# Substitutions in a minibinder against an iron-sulfur cluster assembly accessory protein

The binder covers a patch of strands bearing hydrophobic and aromatic side chains, bordered by loops and an arginine-bearing helix. This surface belongs to the target, an iron-sulfur cluster assembly accessory protein from Lentisphaerota, or possibly one domain of it. All structures and binding outcomes here are computed, not measured.

Target: MTITESARERLQVLLGRAASSSTGFRYRGHVGTCRGSTPLLYPAEKAGEGEKDVVCNGIQFFVPERFRELFDVVTLDFDDAPLFRRGLYLTWPHGTAACGCQCHD

Starting binder: GPYDLDVDATVDRAVRRVRAAKSQDEIADAAFDILLPFIMRVMEQTGKPFNPGDGDRIIELAILAHNGTEEEFKRRAREFAEDVKQ

Each round makes substitutions in the best design so far and is compared with it.

## Round 1: N51L

Q: What does N51L do in the binder's loop?

A: The variant is expected to be a stronger binder and becomes the best design so far. N51 only grazes target R85, whereas leucine rests against target F84, and binder P52 gains contact with target Y89. Added hydrophobic contact probably helps.

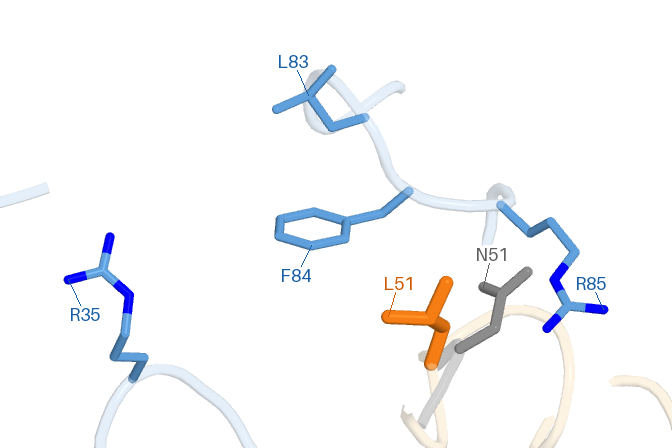
N51L near target F84 and R85, with the old side chain gray, the new one orange and target residues blue. Dashes in these pictures mark polar contacts in a single prediction; the text follows the consensus of the predictions, so the two can differ.

## Round 2: D29E, A62S

Q: How do D29E in helix 2 and A62S in helix 3 fare?

A: A stronger binder is expected, and both are carried forward. Position 29 trades a salt bridge with target R28 for packing and a hydrogen bond with target Y42, perhaps through glutamate's longer reach. Position 62 only brushes that tyrosine, before and after. Neither substitution can be credited alone.

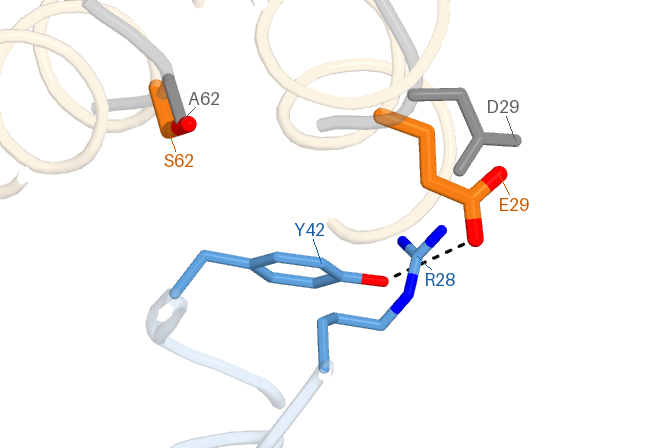
D29E and A62S with target R28 and Y42.

## Round 3: D33A, G53Q, E60G

Q: What follows from combining D33A, G53Q and E60G?

A: This is expected to be a far weaker binder and is dropped. No reliable binding arrangement emerges. Binder G53 had little contact, but D33 paired with target R28, and E60 with target R10 and R17. Losing those salt bridges is a plausible cause, and glycine may also loosen helix 3.

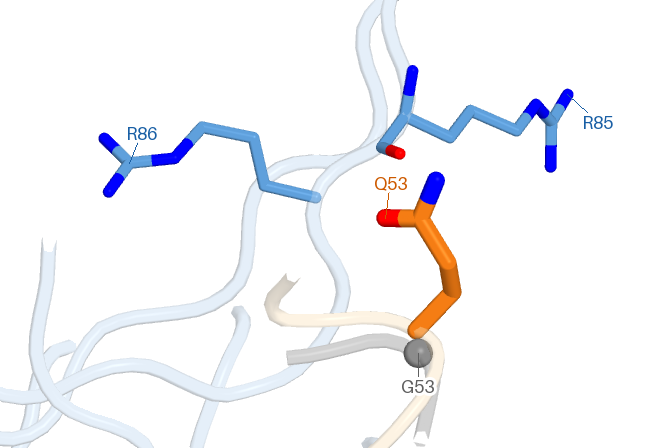
G53Q beside target R85 and R86.

## Round 4: R19K, D25E, F32Y

Q: What happens with R19K, D25E and F32Y?

A: The prediction is a weaker binder, so none is kept. Binder position 19 makes no lasting contact either way. E25 retains the salt bridge to target R26 but approaches target E45, a like charge. Y32 keeps phenylalanine's packing and hydrogen-bonds to the backbone of target L41. Repulsion, or the cost of burying a hydroxyl, may outweigh that bond.

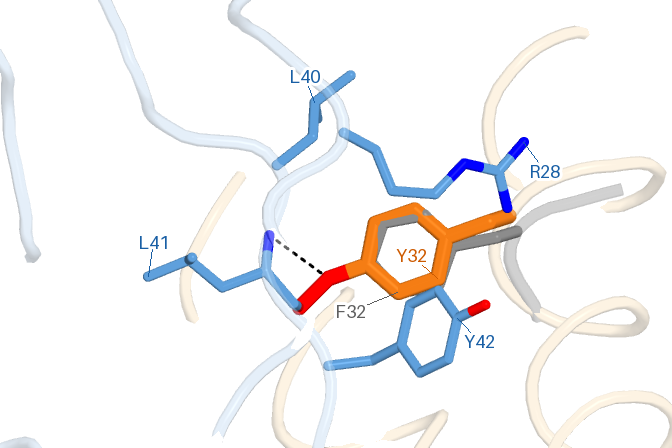
F32Y among target R28, L40, L41 and Y42.

## Round 5: Q24W, G53Q, H66I

Q: How does the binder respond to Q24W, G53Q and H66I?

A: Expected binding is about the same, and the set is left behind. W24 still lies against target A19 and E45 but loses hydrogen bonds to target S22 and P43. Q53 forms a backbone hydrogen bond with target R86, while I66, like histidine, contacts target A19. Gains and losses may cancel.

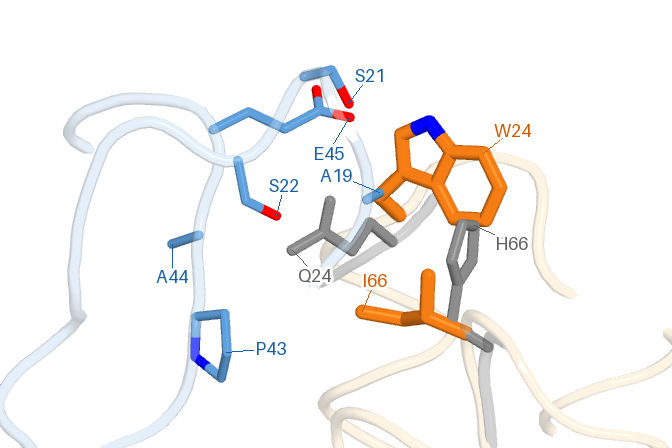
Q24W and H66I near target A19, S22 and E45.

## Round 6: Q24N

Q: What does Q24N do by itself?

A: It is expected to be neither a stronger nor a weaker binder, and is not retained. The shorter amide hydrogen-bonds to target S21 and E45 instead of S22 and the P43 backbone, apparently an even exchange.

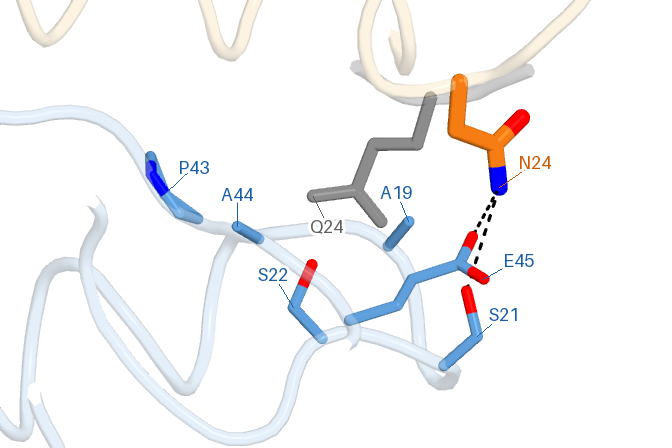
Q24N with target S21, S22, P43 and E45.

## Round 7: Q24N, I63V, H66Q

Q: What if Q24N comes with I63V and H66Q?

A: The result is expected to be a far stronger binder and becomes the best design so far. Binder H66 simply leaned on target A19; glutamine also hydrogen-bonds to that residue's backbone and to target S22, and contacts target P43. The smaller V63 exchanges target L14 for A18, and N24 bonds to target S21.

Since Q24N alone made no difference, the gain probably involves the helix 3 substitutions. Glutamine's flexible amide seems well suited to this loop's polar groups, though its effect is not isolated.

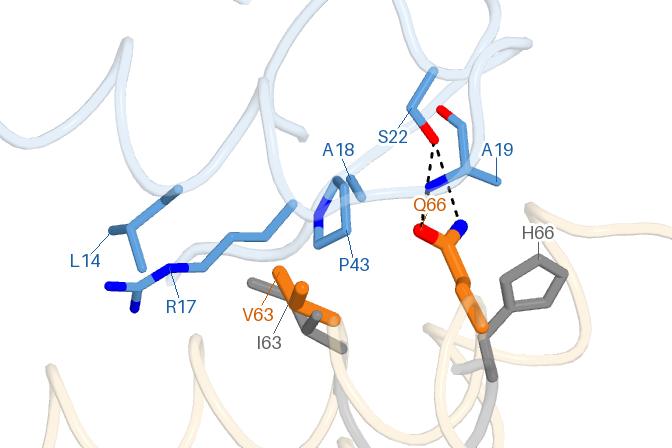
I63V and H66Q near target L14, A18, A19, S22 and P43.

## Round 8: D54H

Q: What comes of D54H in helix 3?

A: Predicted binding hardly moves, so D54 stays. Aspartate has no persistent target contact, while histidine settles against target F84. Extra contact with that ring is evidently not always enough.

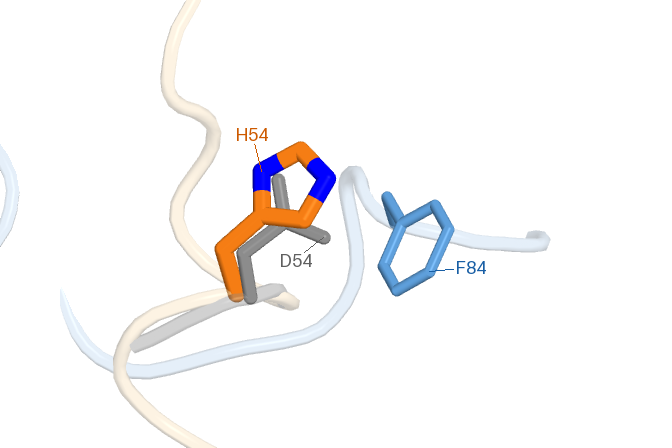
D54H beside target F84.

## Round 9: P52D, E60W, N67V

Q: How do P52D, E60W and N67V affect helix 3?

A: A far weaker binder is expected, and all are discarded. D52 loses proline's packing against target G87 and Y89. W60 touches target L14 and R17 but cannot form glutamate's salt bridges. Valine's side chain cannot replace asparagine's hydrogen bond to the backbone of target R17. Any of these losses could contribute.

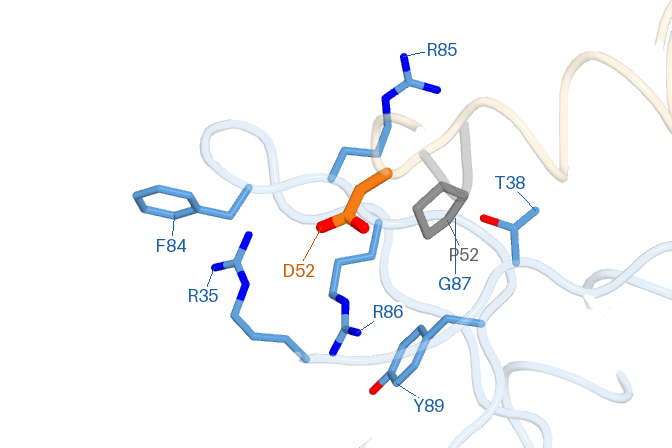
P52D near target R85, G87 and Y89.

## Round 10: N67R

Q: What is the effect of N67R?

A: The variant is expected to be an equally strong binder and is set aside. Arginine moves the hydrogen bond from the backbone of target R17 to that of A18 and adds contact with target A19. Either polar side chain seems to suit this edge.

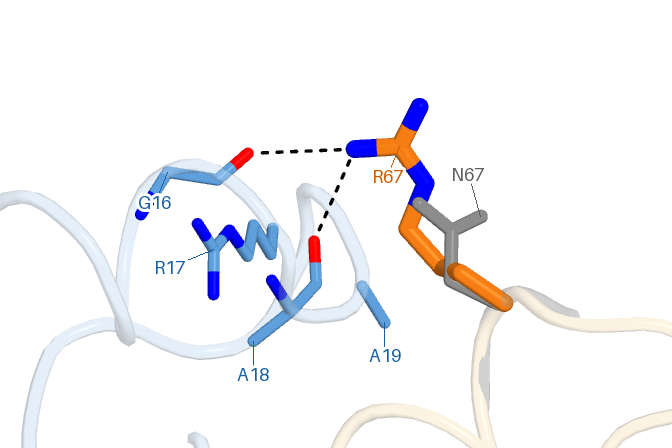
N67R along target R17, A18 and A19.

## Round 11: I59L, N67R

Q: What if I59L accompanies N67R?

A: No real change in binding is predicted, and neither is adopted. Binder L59 keeps isoleucine's contacts with target L14 and L41 and also reaches F25 and Y42. R67 again bonds to the backbone of target A18. Isoleucine may already fill this hydrophobic site adequately.

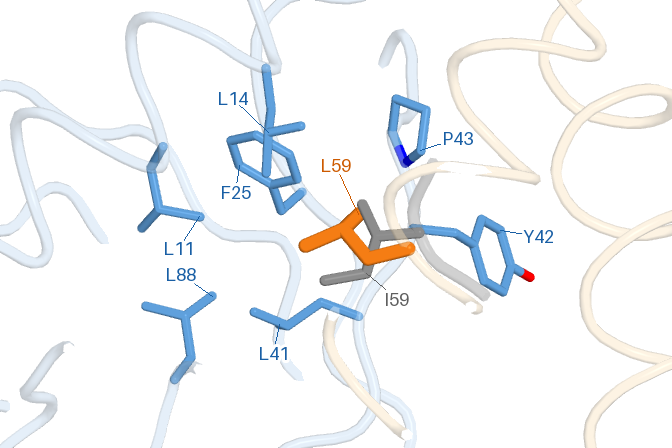
I59L among target L14, F25, L41 and Y42.

## Round 12: G55A, I59L

Q: How does G55A pair with I59L?

A: The pair is expected to bind about as well as the best design so far, which stays. Binder A55 only skims target T38, P39 and L40. L59 adds target F25, while binder P52 loses target Y89, possibly offsetting it.

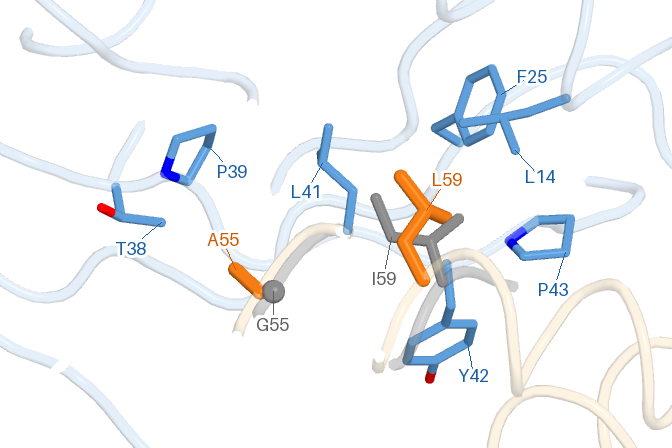
G55A and I59L with target L14, F25, T38 and L41.

## Round 13: F32Y, Q66H

Q: Where do F32Y and Q66H lead?

A: They give what is expected to be a far weaker binder, and are rejected. Y32 again bonds to the backbone of target L41, but loses contact with target R28. H66 has no stable contact, giving up glutamine's hydrogen bonds to target A19 and S22. That loss is a likely contributor, although tyrosine may share the blame.

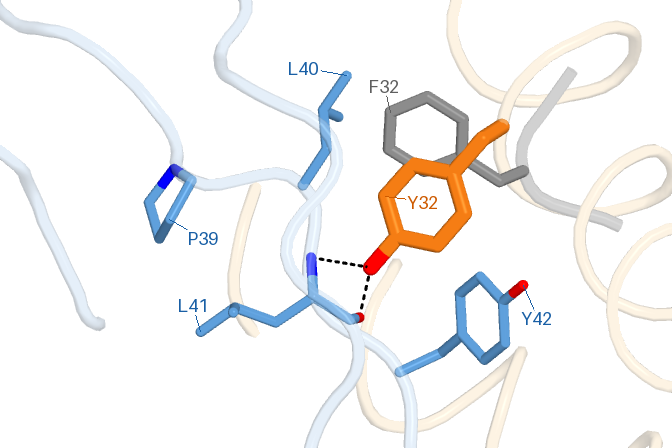
F32Y near target L40, L41 and Y42, with the old binder laid onto the new pose.

## Round 14: D25E, L51S, Q66H

Q: What about D25E, L51S and Q66H?

A: Here too a far weaker binder is expected, and nothing is kept. E25 leaves target A44 and E45 for a salt bridge with target R26, and S51 loses leucine's light touch on target F84. H66 again disengages, while binder N24 and E29 lose hydrogen bonds to target S21 and Y42. The repeated decline with Q66H suggests that glutamine matters.

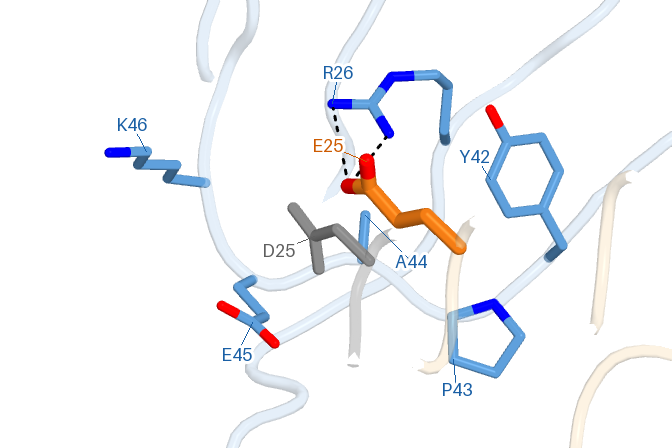
D25E near target R26, Y42, A44 and E45.

## Round 15: I59L, N67R, K85A

Q: What results from I59L and N67R together with K85A?

A: Binding is expected to stay level, so the set is not taken up. L59 again reaches target F25 and Y42, and R67 bonds to the backbone of target G16 and A18. Binder position 85, in helix 4, makes no regular target contact as either residue.

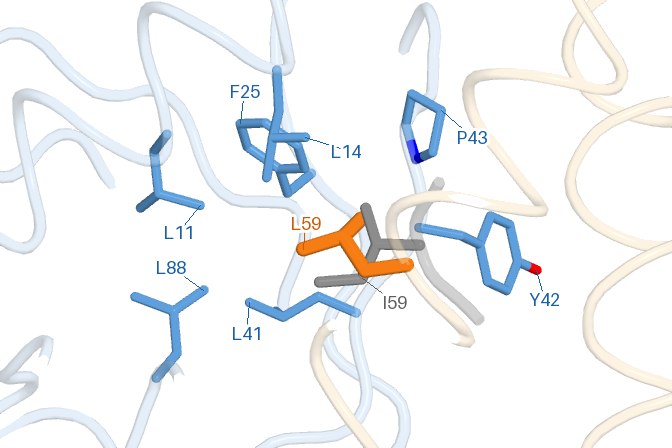
I59L with target L14, F25, L41 and Y42.

## Round 16: D33L, F50N, G53Y

Q: How does the design fare with D33L, F50N and G53Y?

A: It is expected to be a weaker binder and is abandoned. L33 loses the salt bridge to target R28, though binder E29 picks one up. N50 exchanges phenylalanine's packing on target V31, T38 and L40 for a hydrogen bond to target T33. Y53 scarcely reaches the target, and binder P52 loses target G87 and Y89. Reduced hydrophobic cover may explain the decline.

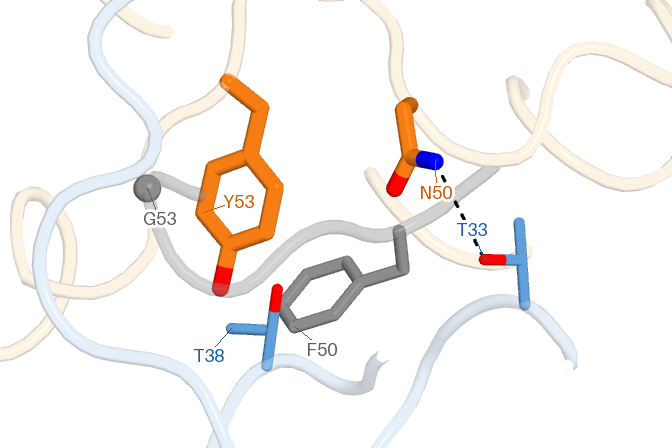
F50N and G53Y near target T33 and T38, with the old binder laid onto the new pose.

## Round 17: I59L

Q: What does I59L do alone?

A: A binder of similar strength is expected, and I59 remains. Leucine again adds contact with target F25 and Y42 without benefit, suggesting that either hydrophobic shape serves.

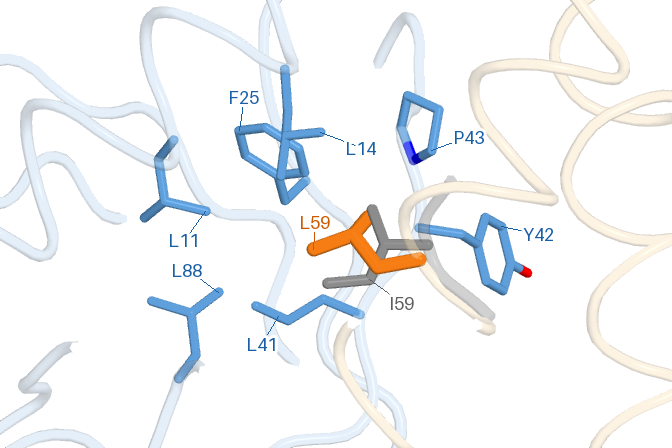
I59L beside target L14, F25, L41 and Y42.

## What this target wants from a binder

The best design overall comes from round 7 and is expected to be a far stronger binder than the start. It carries Q24N, D29E, N51L, A62S, I63V and H66Q.

Final binder: GPYDLDVDATVDRAVRRVRAAKSNDEIAEAAFDILLPFIMRVMEQTGKPFLPGDGDRIIELSVLAQNGTEEEFKRRAREFAEDVKQ

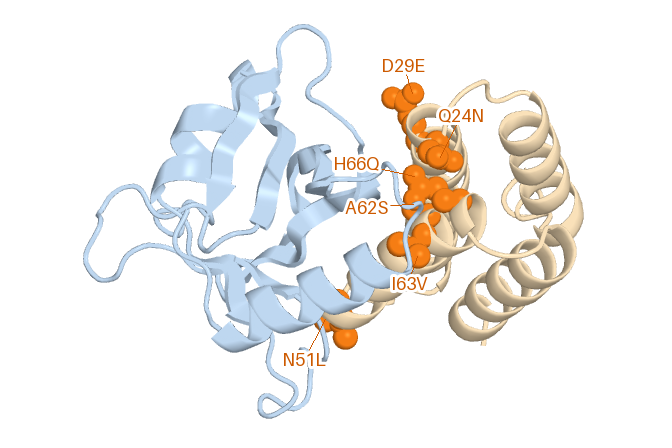
The final complex, with the target pale blue, the binder pale orange and side chains that differ from the start as orange spheres.

The predictions favor a hydrophobic center: binder F32 and F50 over target L40, isoleucine or leucine at 59 against target L14 and L41, and V63 by target A18 and P43. Leucine at 51 and proline at 52 are favored alongside.

Around that center, they favor acidic binder residues, with D33 facing target R28, D56 and E60 facing the target's helical arginines, and E29 bonding to target Y42. Binder Q66 supplies hydrogen bonds to target A19 and S22, while positions 24 and 67 tolerate other polar side chains.

The predictions argue against returning binder position 66 to histidine, removing the acids at 33 or 60, making 50 or 52 polar, and introducing F32Y or D25E. These warnings all come from combined substitutions, so individual costs remain uncertain.